User: The target is a DJ-1/PfpI domain-containing protein from Eubacteriales.
Target sequence: MVYILLGTGFETAEALAPADVLRRGNVPVSLVGVSGPTVASAQAVTVTADLTLDQVQLAPGDMVMLPGGLGGVDVLEHSESAMALVRQAAAHPQMWVSAICAAPTLLARAGVLPAGSKGVCYPGMEDDLVNAGITPCMEQPFVVDGHFITGRAAGSSFDFGLALLTALAGADVAEQVRGAIHYQA
Starting minibinder: MKELSPEAQAVLDHARQIIEEGGMSDEEAFEFHAEVYAEGRLDYVEQYRVMRLVKAMVEEHNQ

Co-folded model of the target and the binder:
Amino acid sequence: MVYILLGTGFETAEALAPADVLRRGNVPVSLVGVSGPTVASAQAVTVTADLTLDQVQLAPGDMVMLPGGLGGVDVLEHSESAMALVRQAAAHPQMWVSAICAAPTLLARAGVLPAGSKGVCYPGMEDDLVNAGITPCMEQPFVVDGHFITGRAAGSSFDFGLALLTALAGADVAEQVRGAIHYQA
Amino acid sequence: MKELSPEAQAVLDHARQIIEEGGMSDEEAFEFHAEVYAEGRLDYVEQYRVMRLVKAMVEEHNQ
């Protein structure tokens, strides 16, 4: 199961493009309403969440995914319950943590990304990675390092989603979905 | 480090005033930043820097 954590002000494409890709690849996705049962994006798109935070139970193979959007990331940073899920997944080698855009900076500030690892974030925010001992790979639309996957920005949402699908379901499944959606990098 | 634009400094000065007058709850901070973002006054990186600086001011006020 992939749990996508939605705070008010989340980036629409960064949440929904990975959800679309993952579901096409038969990976279960739950939209988790951190701000409540309905959540508005930074672009004024309102979604009905599949779950609330108190309904999430992580198991081996699960992923916690953090979309960007400055408002959404701020909500997650101030949610003890959301950050507890992130830390739980990060501490378990058979669970995944993924984040895109501004959200990798939250993982860095929270000490979730291991020092000495590689990542990517929104261009111009690299200092938050560097200050946490993370090497920024800003020429990459996404970075996989251990059981952490980081994405660059909204324009990388499909690359990021396909990378999550590759990690969870394998390259053959991801390539079939890439073909079906006619994605050309 | 790049200096903040006059617009970003004006946003910080306004936030400082609010905080000095009675602090700023998490909800009030969220609404403050949401309004600035919706007005399109700051680019994304400057908005991010302002959010981090306002958080630091709130934490200092609460000590």

Expert: All structures and binding outcomes here are predictions, and none has been checked by experiment.

User: How does V45→T in the binder change affinity for the target?

Expert: It probably lowers it. V45, on the binder's third helix, rests against the target's loop residues Y122 and G124. Threonine has a similar shape but swaps a methyl for a hydroxyl, and the mutant has no reliably predicted binding position. That suggests this spot prefers a nonpolar surface.

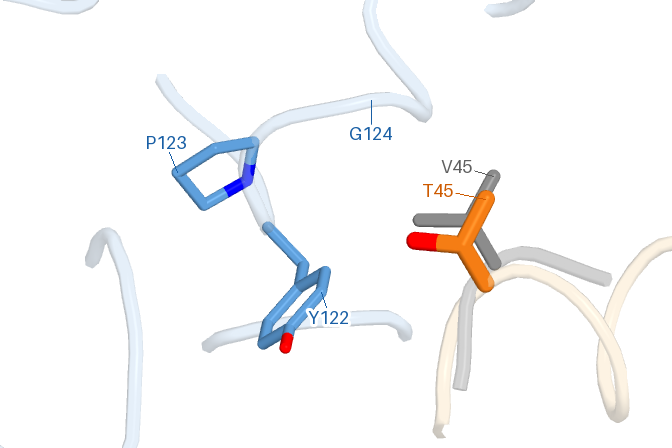
V45→T beside target Y122, P123 and G124, with the old side chain gray, the new one orange and target residues blue. Throughout, dashed lines are the polar contacts of just the one model drawn; a bond that most other predictions lack is treated as absent in the text.

User: Is the binder worse after V45→I than the baseline, the best design so far?

Expert: No, it is predicted to bind about the same. Isoleucine keeps both loop contacts and reaches target M125. Elsewhere, binder F30 and H33 gain contacts, while binder Y48 stops packing against target D128. With no net benefit, valine stays.

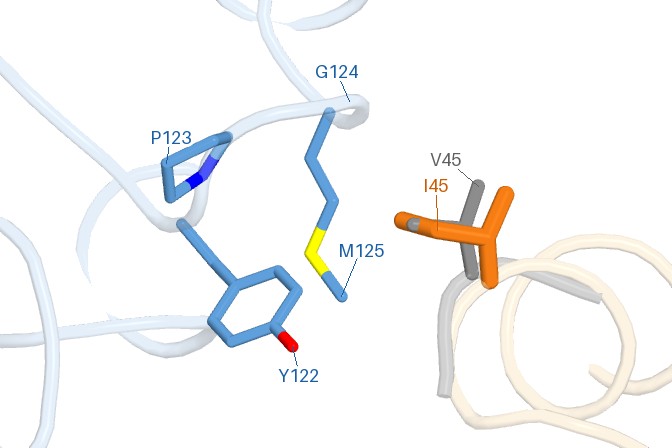
V45→I beside target Y122, P123, G124 and M125.

User: How would binding shift if the binder took on V45→F?

Expert: It would likely weaken. The mutant cannot be placed on the target with confidence. Since isoleucine is tolerated, the aromatic ring may simply be too large for the space beside target Y122 and G124.

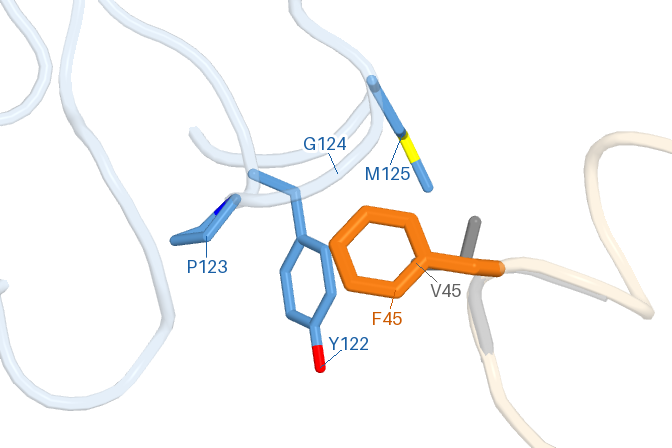
V45→F laid onto the baseline's pose, near target Y122, P123, G124 and M125.

User: What does R52→E do to affinity?

Expert: It probably reduces it. Binder R52, on helix 3, forms a salt bridge with target E77 and lies against target R109 despite their like charges. Glutamate might suit R109, but it would be expected to repel E77, and no dependable bound structure emerges.

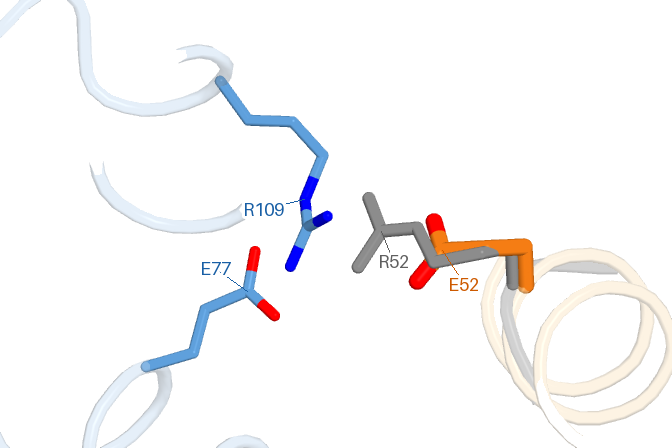
R52→E with target E77 and R109.

User: Is the binder worse than the baseline after F30→M and M51→Q together?

Expert: No, it is predicted to bind better. On binder helix 2, F30 touches target T8 and G71, whereas M30 lies against V75 and H78. On helix 3, M51 meets target L70 and D74, whereas Q51 leaves L70 and hydrogen-bonds to D74, a natural partner for an amide. Binder D26 also gains contact with target H78, and binder Y48 loses its packing against D128. Neither replacement can be credited alone, and both enter the baseline.

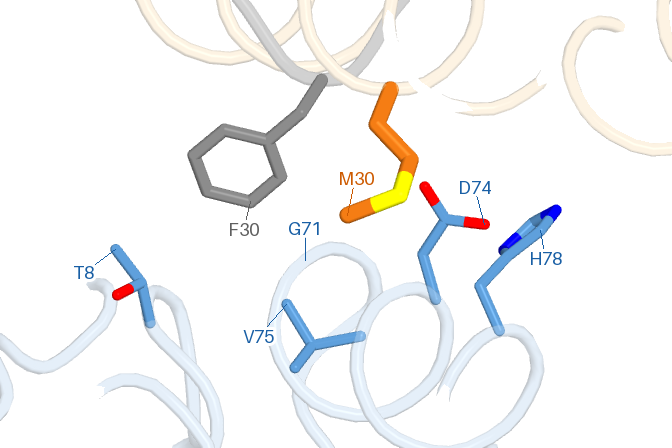
F30→M with target T8, G71, D74, V75 and H78.

User: How would binding respond to Y48→S?

Expert: It would likely weaken a great deal. Y48, on binder helix 3, nestles against target L70, T105 and M125 and hydrogen-bonds to R109 and D128. Serine keeps a hydroxyl but presumably falls far short of those partners, and the prediction finds no convincing way to dock the mutant.

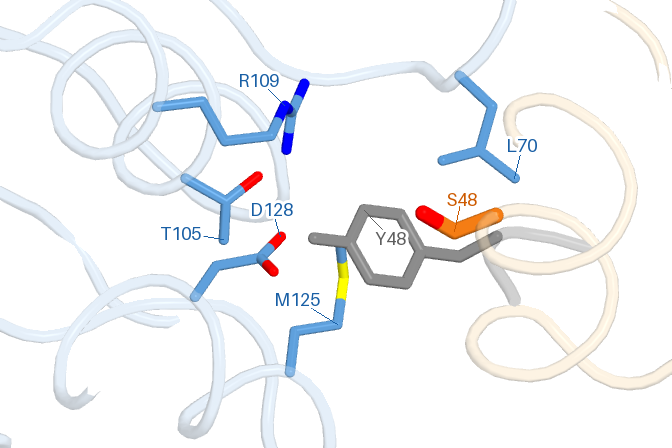
Y48→S with target L70, T105, R109, M125 and D128.

User: How does H33→N change affinity?

Expert: It probably raises it. H33, on binder helix 2, has no consistent target contact, and the smaller asparagine only grazes target D74. Binder M30 now also meets D74, so the replacement may help its neighbor settle, but these contacts hardly explain the gain. N33 is carried forward.

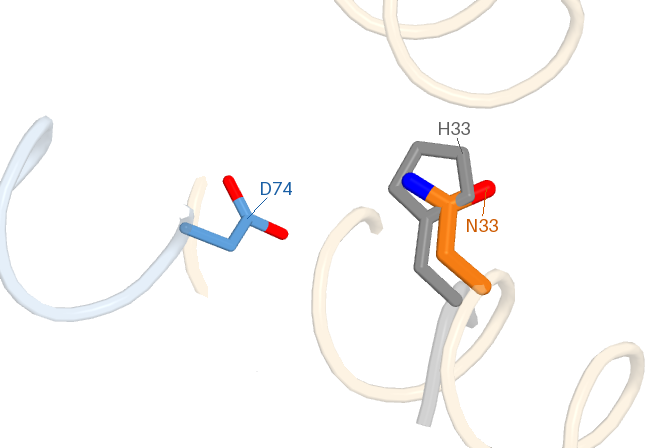
H33→N near target D74.

User: Does the mutant with V45→N and K55→T bind worse than the baseline?

Expert: Yes, it is predicted to bind worse. Binder N45 hydrogen-bonds to the backbone of target P123 and still meets G124, but loses Y122. On the same helix, K55 lies against target E77 and H78 and hydrogen-bonds to the latter, while the short threonine merely brushes H78. Lost packing may outweigh the new bond, though the two effects cannot be separated.

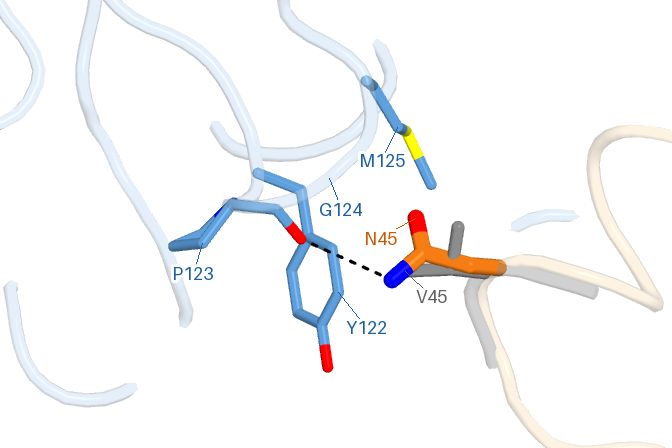
V45→N beside target Y122, P123, G124 and M125.

User: How would binding shift with Y44→V?

Expert: It would likely weaken. Y44, on binder helix 3, hydrogen-bonds to the backbone of target L70 and fits against L70, C101, Y122 and M125. Valine keeps only the packing with L70 and Y122, apparently lacking the reach and hydroxyl this site rewards. Binder K55 gains a salt bridge to target E77, but binder D26 and Y48 lose contacts.

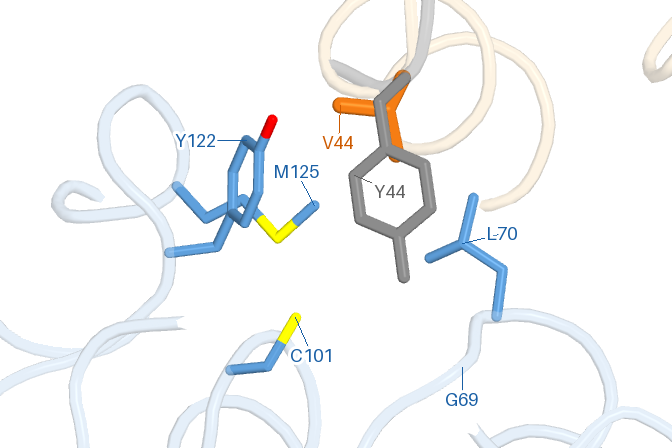
Y44→V with target G69, L70, C101, Y122 and M125.

User: What does K55→Y do to affinity?

Expert: It probably increases it. Tyrosine gives up lysine's contact with target E77 and hydrogen bond to H78, but lies against both D74 and H78 and hydrogen-bonds to D74. A broad ring tipped with a donor plausibly suits that pair. Binder Y37 also gains a hydrogen bond to D74, although binder D26, M30 and Y48 give up contacts. Y55 joins the baseline.

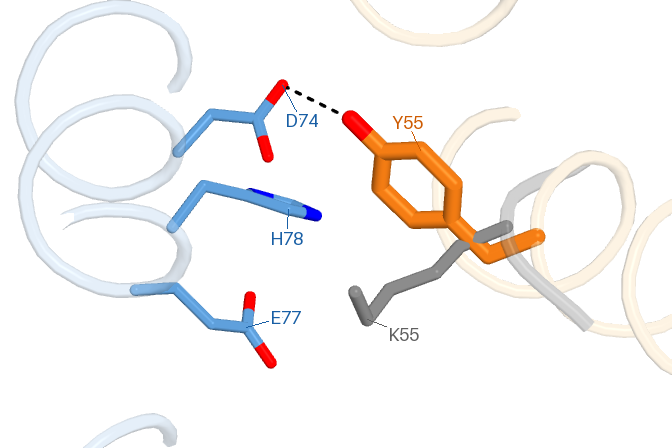
K55→Y with target D74, E77 and H78.

User: Is the binder worse than the baseline after Y48→I?

Expert: Yes, its predicted binding is far worse, with no trustworthy bound arrangement. Isoleucine is hydrophobic, but its side chain cannot hydrogen-bond to target R109 and D128. Together with the serine mutant, this suggests that position 48 needs both the ring and the hydroxyl it holds out.

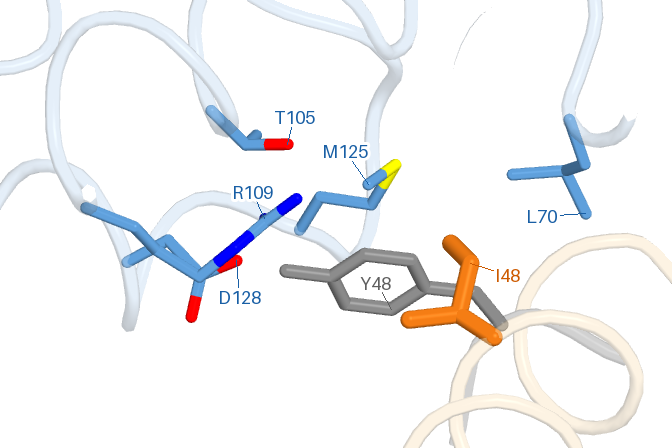
Y48→I with target L70, T105, R109, M125 and D128.

User: How would binding shift if the binder took on M30→H?

Expert: It would likely weaken. Methionine leans on target H78, while histidine leaves H78 to touch and hydrogen-bond to D74. Binder Y37 and Y55 already bond to D74 in the baseline, so another donor may not repay the lost packing.

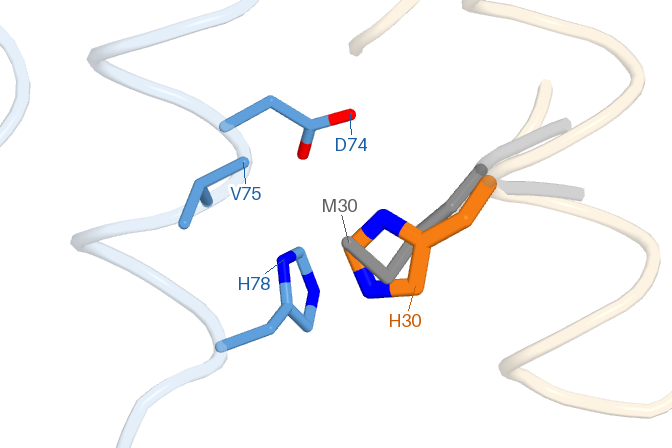
M30→H with target D74, V75 and H78.

User: How does Y37→R change affinity?

Expert: It probably raises it. From binder helix 2, arginine preserves tyrosine's packing against target L70 and G71 and turns the hydrogen bond with D74 into a salt bridge. Binder Q51 also regains its hydrogen bond to D74, while binder Y44 loses one to the backbone of target G69. Adding charge attraction while keeping the packing is the likely benefit, and R37 is kept.

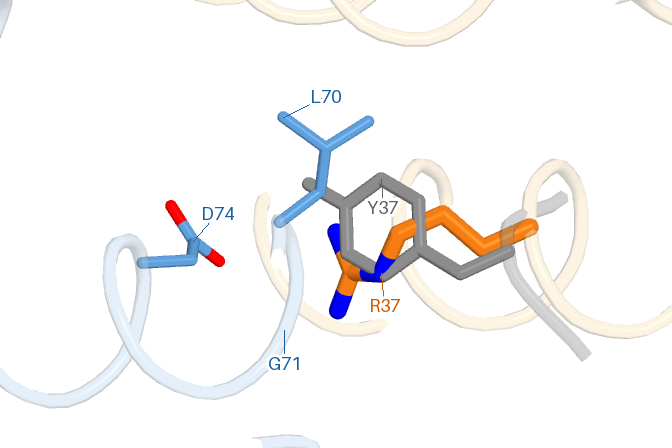
Y37→R with target L70, G71 and D74.

User: Does R52→W leave the binder worse than the baseline?

Expert: Yes, it is expected to bind worse. Tryptophan covers target E77 and R109 but cannot form the salt bridge, and binder Q51 loses its hydrogen bond to target D74. Added contacts from binder Y44 and Q47 do not compensate. As with glutamate, losing the charge pairing with E77 seems costly.

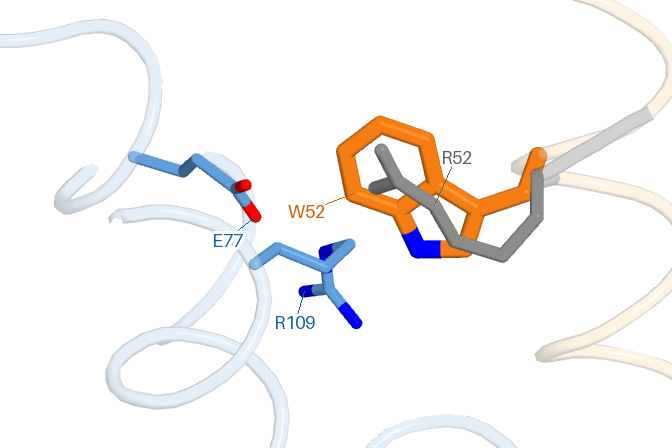
R52→W with target E77 and R109.

User: How would binding respond to R37→K?

Expert: It would likely weaken sharply. Lysine keeps the positive charge but touches only target L70, losing G71 and the salt bridge to D74. Binder Q51 also lets go of D74, though binder Y44, Q47 and Y48 add contacts. Arginine's longer reach and flat guanidinium group appear to matter beyond charge alone.

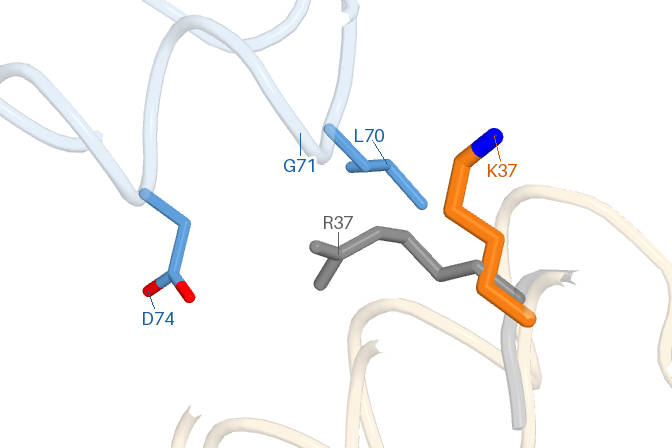
R37→K with target L70, G71 and D74.

User: What does M30→F, restoring the starting residue, do to affinity?

Expert: It probably leaves it unchanged. Phenylalanine keeps target H78 and adds D74 and V75. Binder Y44 and Q47 gain packing too, but Q51 loses its hydrogen bond to target D74, so the changes may cancel. M30 stays.

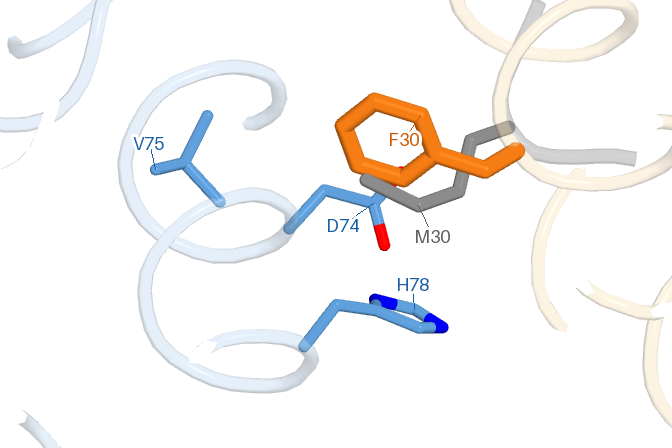
M30→F with target D74, V75 and H78.

User: Is the binder worse than the baseline after M30→N?

Expert: Yes, it is predicted to bind worse. Asparagine still touches target H78 and adds a hydrogen bond to it, and binder R37, Y44 and Q47 gain packing, so the contacts do not explain the loss. Both polar replacements here fare worse than methionine, perhaps because polar groups are costly to take out of water.

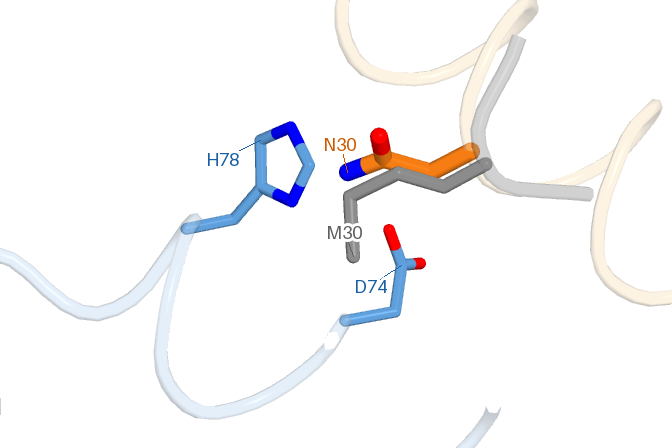
M30→N with target D74 and H78.

User: Which design is best overall?

Expert: The one carrying F30→M, H33→N, Y37→R, M51→Q and K55→Y. It is predicted to bind far better than the start, with a confidently modelled interface.
Final sequence: MKELSPEAQAVLDHARQIIEEGGMSDEEAMEFNAEVRAEGRLDYVEQYRVQRLVYAMVEEHNQ

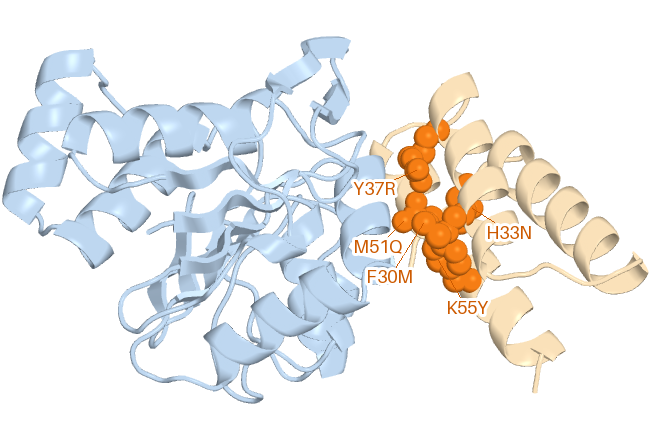
The final complex, with the target pale blue, the binder pale orange and side chains that differ from the start as orange spheres.

User: What does this target want from a binder?

Expert: The predictions favor tyrosines at binder positions 44 and 48, combining hydrogen bonds with packing around target L70 and M125, and a modest nonpolar residue, valine or isoleucine, at 45. Along the target's acidic helix, they favor arginine at 37 for D74, arginine at 52 for E77, and tyrosine at 55 across D74 and H78. Methionine or phenylalanine suits binder position 30. Glutamine at 51 fits beside target D74, though it is never tested alone, and asparagine at 33 helps for unclear reasons.

They disfavor shrinking Y44 or especially Y48, putting lysine at 37, removing the positive charge at 52, and placing polar residues at 30 or polar or aromatic ones at 45.